# Mutating a minibinder against a Marichromatium tail terminator

Our target was a tail terminator protein from Marichromatium, or possibly one domain of it.

Target sequence: MPSLLALGPEIVERLAAHLPATVQVLEGRSAEDFARSTQIAPAVYVIYDGGAIAQSRPDARAARITQRWLCVCVARNLRELASGAAALNDAGALADGVLEALMGWQPEGTSQPLTLTDLPTPRYDTGYQMVPLAFTTELVRKTTAA

The site was a face of strands bearing the hydrophobic target residues Y45, I47, L70 and V72. On one side lay F34 and the loop from S37 to I40, and on the other the charged D49, R68 and D118. We began with an 89-residue helical minibinder that laid its first helix across this face.

Starting sequence: DKEKIKNKRFNAKILVEIYRYIVNRNGDKFDDDDLEEFDERLDDLYEYLDNIDDEEIDEEKIDEVLKEMFEIVDEFYEKLRERREEKNQ

Backbone model:
């Protein structure tokens, strides 16, 4: 039976296959892993955003679990820098690519496709743009133990 | 190497901002003062990384910031869980 959090790597693999190779796709797992990355932008960060038990069966041997996942699109602010890669350095364009890759896609081990749940406000600061996208899905978890 | 440190600094700043966003989007069960406290603590880490001199910053300082960031995030989720349990009573 797949790991409860196996969806993170699946989302990363899906995005890496559907986004240009110049976009780094990272799973946000630990400070040390992020600090070792040498690519600053363009990037998409895949982060587990929590879950809940949506429904349990009466015998307590199966449960339906919701999971929330963030995909945070990050681009450098090219207005301050000369660049030949402007199309992929817009966090909005990255977000469009993520939406195209993930909306309606059903990962293995889930009971429904990823559903966009939030269109958050973009953030702009000196040197970068950030557009977070929130998705939800459900898994059915069963035990085979007697 | 100074270029490696510069990249780590930028990546750490981005990670702090990502978790700042996560805190704010998951804080609907908090009053404004509690949420503002978590947000301000994370903003202080971002400002530290943003303002420290290039000659002063090193990998250990960046790692310490990230460790503190995750501690703040853990506190936030623990308090959020407690608030959700109170509301269900």
């Amino acid at each position: 039976m797949p790991s409860l959090l196996a969806l993170g790597p699946e989302i990363v693999e899906r995005l890496a296959a559907h986004l240009p190779a110049t976009v780094q796709v990272l799973e946000g797992r630990s400070a040390e892993d992020f600090a070792r990355s040498t690519q600053i932008a363009p990037a998409v960060y895949v982060i587990y955003d929590g879950g809940a038990i949506a429904q349990s069966r009466p015998d307590a041997r199966a449960a339906r679990i919701t999971q929330r996942w963030l995909c945070v699109c990050v681009a450098r602010n090219l207005r301050e820098l000369a660049s030949g890669a402007a199309a992929l350095n817009d966090a909005g364009a990255l977000a469009d690519g993520v939406l195209e890759a993930l909306m309606g896609w059903q990962p293995e081990g889930t009971s429904q496709p990823l559903t966009l749940t939030d269109l958050p406000t973009p953030r702009y600061d000196t040197g970068y743009q950030m557009v977070p996208l929130a998705f939800t899905t459900e898994l059915v978890r069963k035990t085979t133990a007697a | 190497d100074k270029e490696k440190i510069k990249n780590k600094r930028f990546n750490a700043k981005i990670l702090v901002e990502i978790y700042r966003y996560i805190v704010n989007r998951n804080g609907d069960k908090f009053d404004d003062d509690d949420l503002e406290e978590f947000d301000e603590r994370l903003d202080d880490l971002y400002e530290y990384l943003d303002n420290i001199d290039d000659e002063e910053i090193d990998e250990e300082k960046i790692d310490e910031v990230l460790k503190e960031m995750f501690e703040i995030v853990d506190e936030f989720y623990e308090k959020l869980r407690e608030r959700r349990e109170e509301k269900n009573q």

Nothing was measured in a lab: every structure and outcome was a computed prediction. Each variant added two mutations to the running best, initially the starting design. Mutated residues always belong to the binder, and the partners they touch belong to the target.

## I14E and R25F

In helix 1, I14 packed on target Y45, V74 and Y128, while R25 formed salt bridges with D49 and D118, close to the like-charged R68. Honestly, the I14E/R25F mutant looked like a wash in the prediction. E14 touched I40, F25 rested on P120, and binder Y19 and Y21 gained hydrogen bonds to the target backbone, perhaps offsetting the losses.

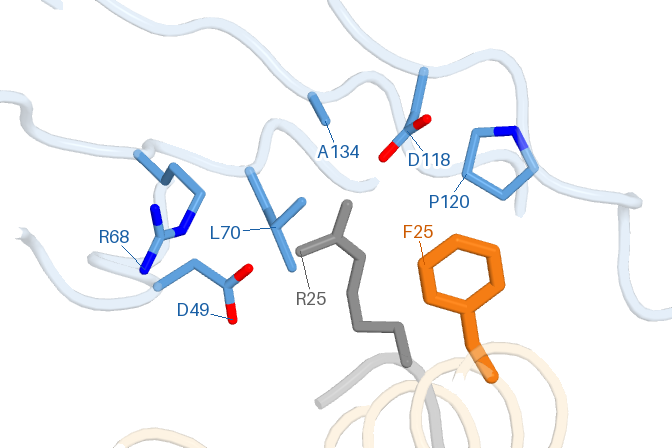
R25F near target D49, D118 and P120, with the old side chain gray, the new one orange and target residues blue. Each close-up shows one of several predicted models, with close polar atoms joined by dashes; only those that persist from model to model count as bonds in the text.

## N11E and R25Q

N11, also in helix 1, hydrogen-bonded to the backbone of target S37, and R25 held its salt bridges. As far as predicted binding went, N11E with R25Q was detrimental. No reliable pose emerged. Since R25 had just proved replaceable, suspicion fell on placing a carboxylate near backbone carbonyls.

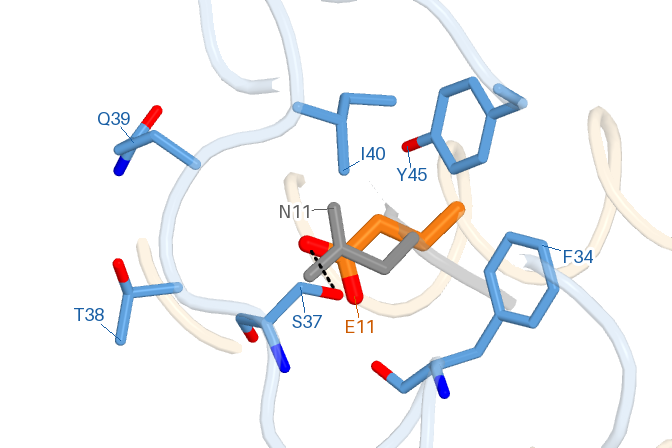
N11E beside target F34, S37 and Y45.

## R25K and L66F

R25 was changed together with L66, which touched target A31 from helix 3. Benchmarked against the running best, this variant ranked about equally for predicted binding. K25 kept the bridge to D49, and F66 reached F34, apparently without net benefit.

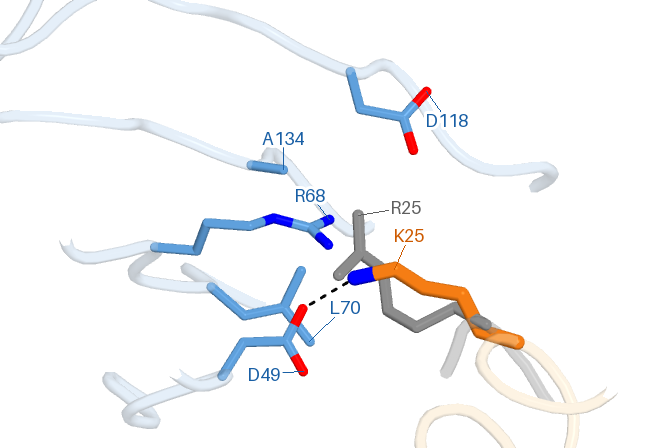
R25K near target D49, R68 and D118.

## F10E and R25T

F10 packed on target I40 and Y128 from helix 1, and R25 bridged the aspartates. F10E with R25T was expected to leave binding about as it was. E10 still touched I40, while T25 had no lasting partner. Neither the ring nor the salt bridges seemed essential here.

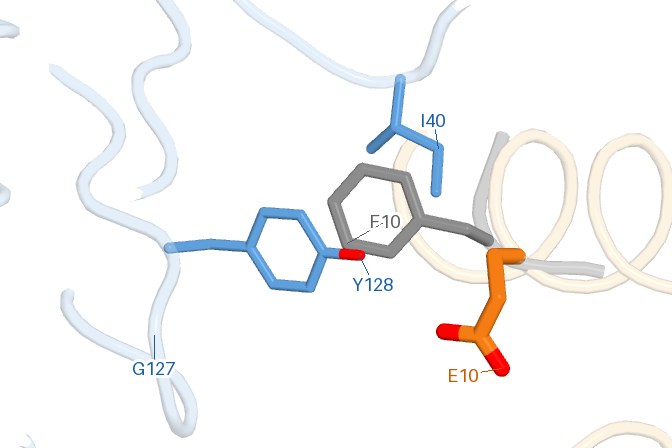
F10E beside target I40 and Y128.

## K8S and N11W

Early in helix 1, K8 lay against target A35, and N11 bonded to the S37 backbone. Under these mutations, the predicted affinity moved downward. The binder could not be placed with confidence. Tryptophan may have been too bulky beside the loop, though shortening K8 could also have mattered.

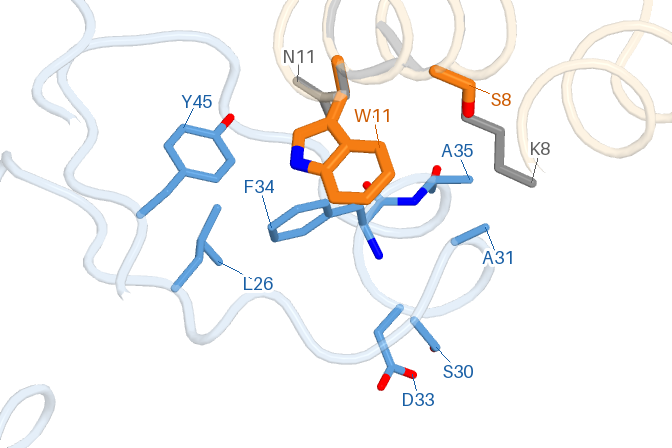
N11W and K8S laid onto the earlier pose, near target L26, F34 and A35.

## I14S and E17Q

I14 covered target Y45, V74 and Y128, and E17, a turn along, touched M130 near the like-charged D125. Upon mutation, the complex was predicted to form less readily. Its pose was uncertain. Serine perhaps left the hydrophobic patch bare, but glutamate had been tolerated there, so E17Q may have shared the blame.

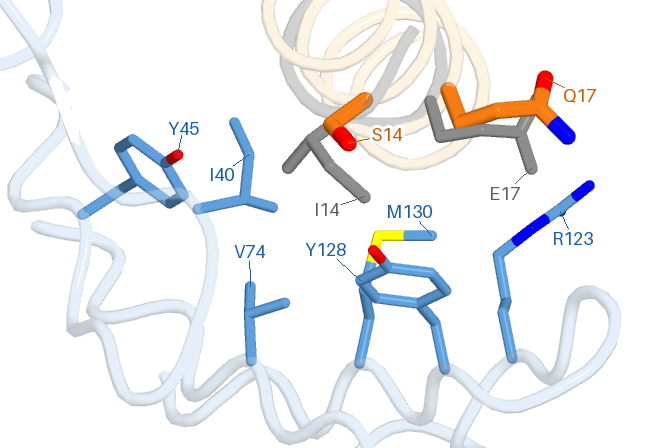
I14S and E17Q near target Y45, V74 and M130.

## I18L and I22M

These isoleucines of helix 1 faced the strands, I18 on target Y45, I47 and V72, and I22 on I47 and L70. Honestly, this mutant looked like a step backward for predicted binding. No dependable pose remained. Both replacements were hydrophobic, suggesting that shape mattered at one or both positions.

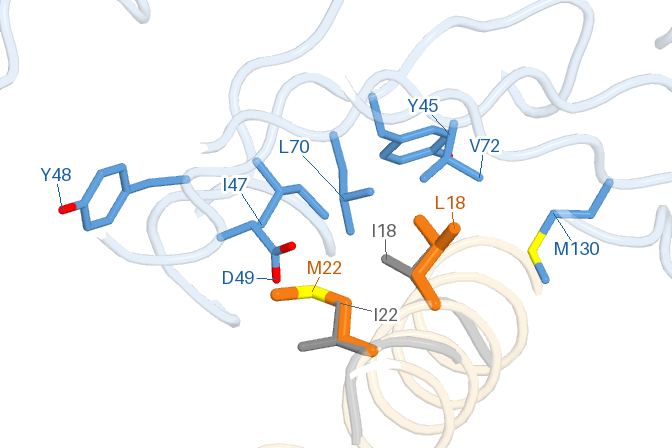
I18L and I22M laid onto the earlier pose, over target I47, L70 and V72.

## L15E and I22N

L15 rested on target F34 from helix 1, and I22 on I47 and L70. As far as predicted binding went, this pair was severely detrimental. Again there was no trustworthy pose. Polar groups pay to shed water, and these hydrophobic surfaces probably offered little in return.

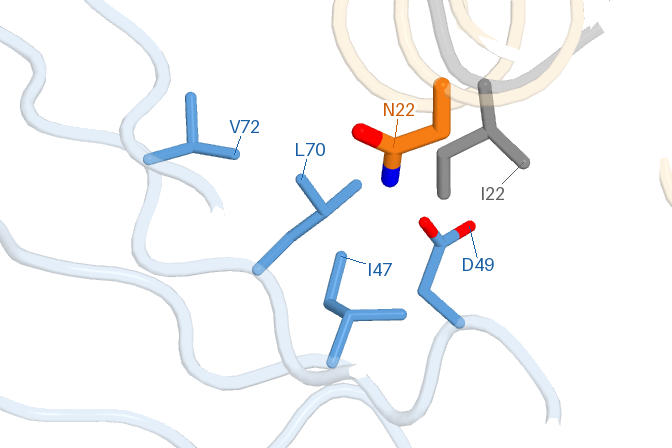
I22N laid onto the earlier pose, near target I47 and L70.

## K8F and R25F

K8 touched target A35, and R25 paired with D49 and D118. Against the running best, the variant ranked about equally for predicted binding. F8 stayed on A35, while F25 lay against D49, L70, D118 and A134. Binder I22 lost L70, so packing may simply have been redistributed.

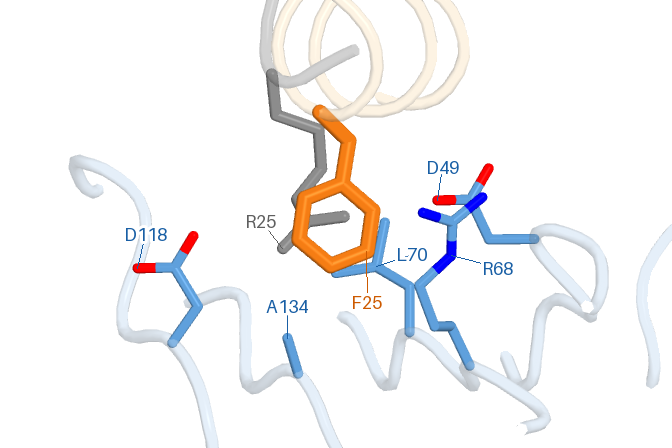
R25F among target D49, L70, D118 and A134.

## N11H and Y21W

N11 had its bond to the S37 backbone, and Y21, further along helix 1, packed on target L70, P120 and P132. N11H with Y21W was expected to improve binding, and became the running best. H11 packed on F34, S37 and I40 and hydrogen-bonded to S37, Y45 and the Q39 backbone. W21 spread over V72, R123, M130 and P132. Histidine's compact polar ring plausibly suited this mixed pocket, though either mutation could have driven the gain.

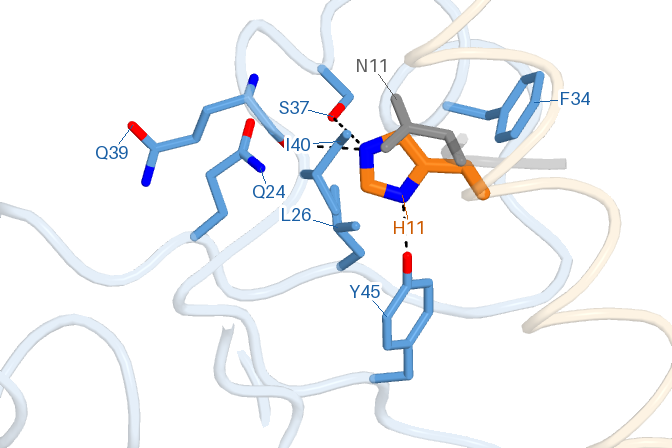
N11H among target F34, S37, Q39, I40 and Y45.

## E17W and Y19Q

E17 now formed a salt bridge with target R123, and Y19 packed on I47 from the same helix. Under these mutations, the predicted affinity fell. The pose was too uncertain to read, but losing either the charge pair or the aromatic packing could have been responsible.

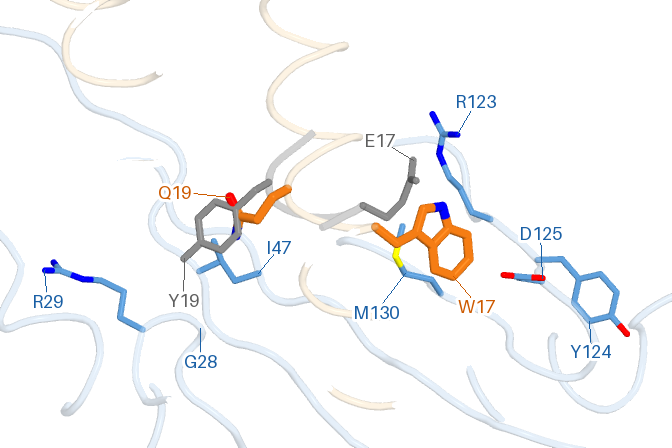
E17W and Y19Q near target R123 and I47.

## N7I and N51G

N7, in helix 1, only grazed target T38, Q39 and I40, while N51, in helix 2, had no consistent partner. Upon mutation, the complex was predicted to form more readily, and both changes were carried forward. I7 packed on S37, T38 and Q39, and binder K4 bonded to the A35 backbone. G51 stayed clear of the target, making better loop packing the likelier, though unisolated, cause.

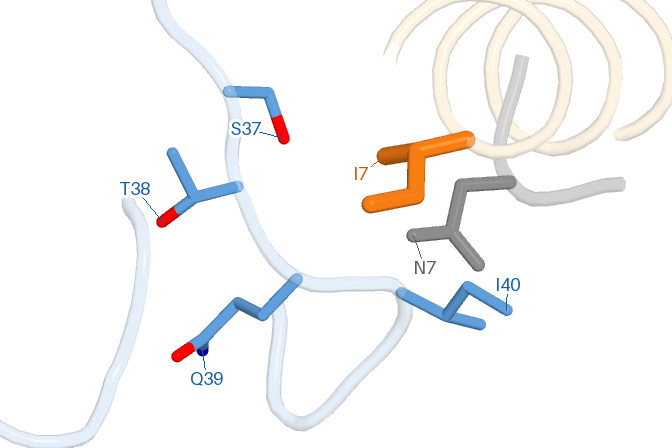
N7I against target S37, T38, Q39 and I40.

## R25T and F70M

R25 still bridged target D49 and D118, and F70 packed on R29 from helix 3. Honestly, the prediction for this mutant looked like a step backward. T25 merely brushed R68, and M70 kept no contact. R25T had been tolerated earlier, hinting that the ring against arginine mattered, although the background had changed.

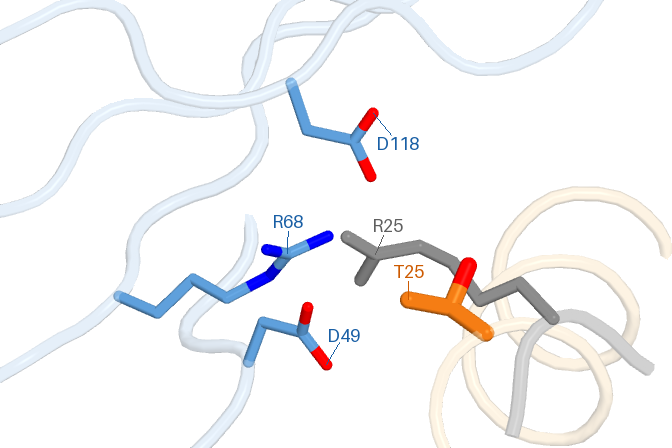
R25T near target D49, R68 and D118.

## F10L and R84E

F10 packed on target I40 and Y128, and R84, in helix 3, sat near the like-charged R68. For predicted binding, F10L with R84E was detrimental. L10 kept only I40, and E84 found no partner. Glutamate at position 10 had also lost Y128 without evident cost, so that loss explained little.

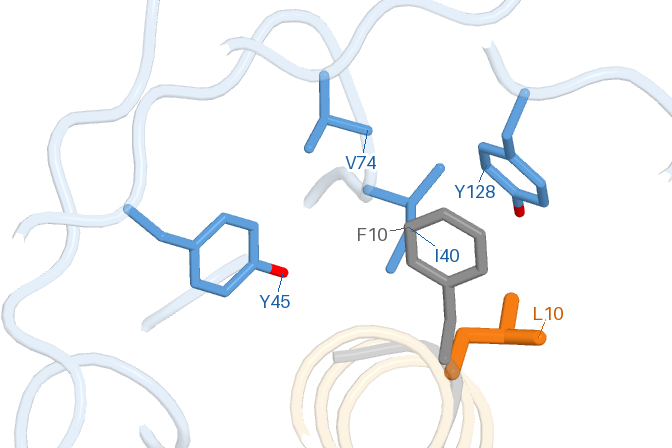
F10L near target I40 and Y128.

## I22W and Y77H

I22 now packed on target D49 and L70, and Y77, in helix 3, touched and hydrogen-bonded to D49. Benchmarked against the running best, this variant ranked far lower for predicted binding. W22 bonded to D49 but left L70, and H77 lost contact. Tryptophan probably fitted poorly, and histidine may have been too short.

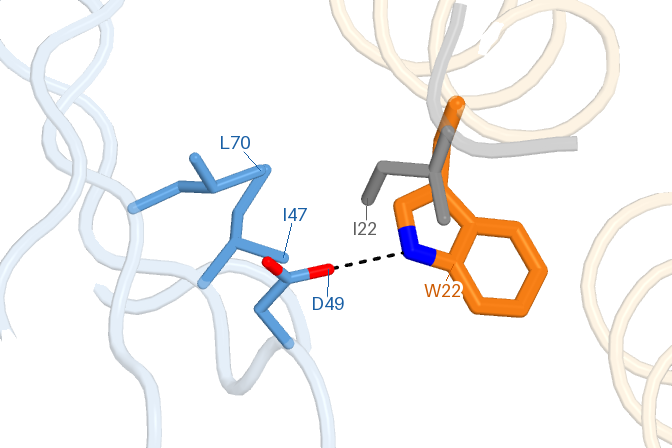
I22W beside target I47, D49 and L70.

## I14M and Y77R

I14 packed on target Y45, V74 and M130, and Y77 held D49. These mutations were expected to weaken binding. M14 retained only Y45. R77 touched Y48 and bonded to its backbone, but approached the positive R29. Repulsion, reduced packing or the lost D49 bond could each have contributed.

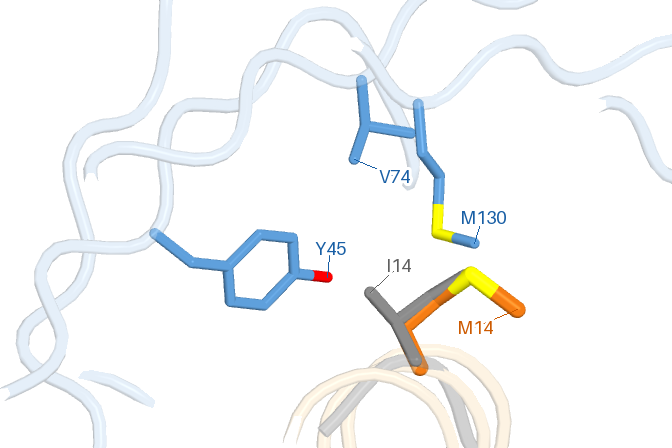
I14M near target Y45, V74 and M130.

## F10E and N26K

F10 lay on target I40 and Y128, while N26, in helix 1, no longer had a steady partner. Under these mutations, the predicted affinity moved upward, giving a new running best. E10 kept I40, and K26 formed a salt bridge with D49 despite the nearby R68. F10E had appeared in a neutral pair before, so the new bridge was the likelier, but unproven, explanation.

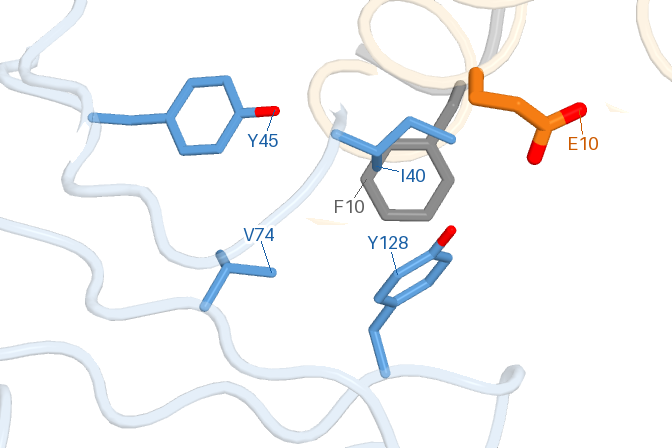
F10E near target I40 and Y128.

## What this target wants

The overall best carried N7I, F10E, N11H, Y21W, N26K and N51G. It ranked far above the start for predicted binding, with a confidently modelled interface.

Final sequence: DKEKIKIKREHAKILVEIYRWIVNRKGDKFDDDDLEEFDERLDDLYEYLDGIDDEEIDEEKIDEVLKEMFEIVDEFYEKLRERREEKNQ

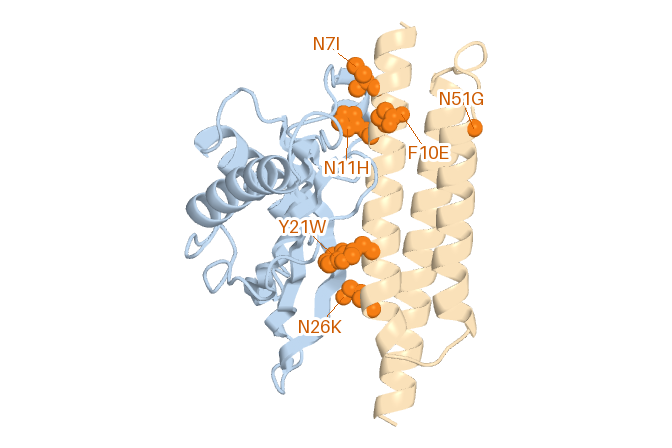
The final complex, with the target pale blue, the binder pale orange and side chains differing from the start as orange spheres.

With the caution that mutations always came in pairs, the predictions favored a hydrophobic stripe along helix 1: binder I14, I18 and I22 on the target's strands, L15 on F34, Y19 on I47 and W21 on P132. At the target's S37 to I40 loop, they favored isoleucine at binder position 7 and histidine, which both packed and hydrogen-bonded, at 11. At the charged end, they favored binder K26 and Y77 facing D49, with F70 against target R29. Positions 10 and 25 were more forgiving, depending on the accompanying changes.

The predictions argued against glutamate or tryptophan at binder position 11, polar residues at 15 and 22 together, and replacing Y77. Above all, they favored leaving I22 alone, since every variant that changed it was predicted to bind worse.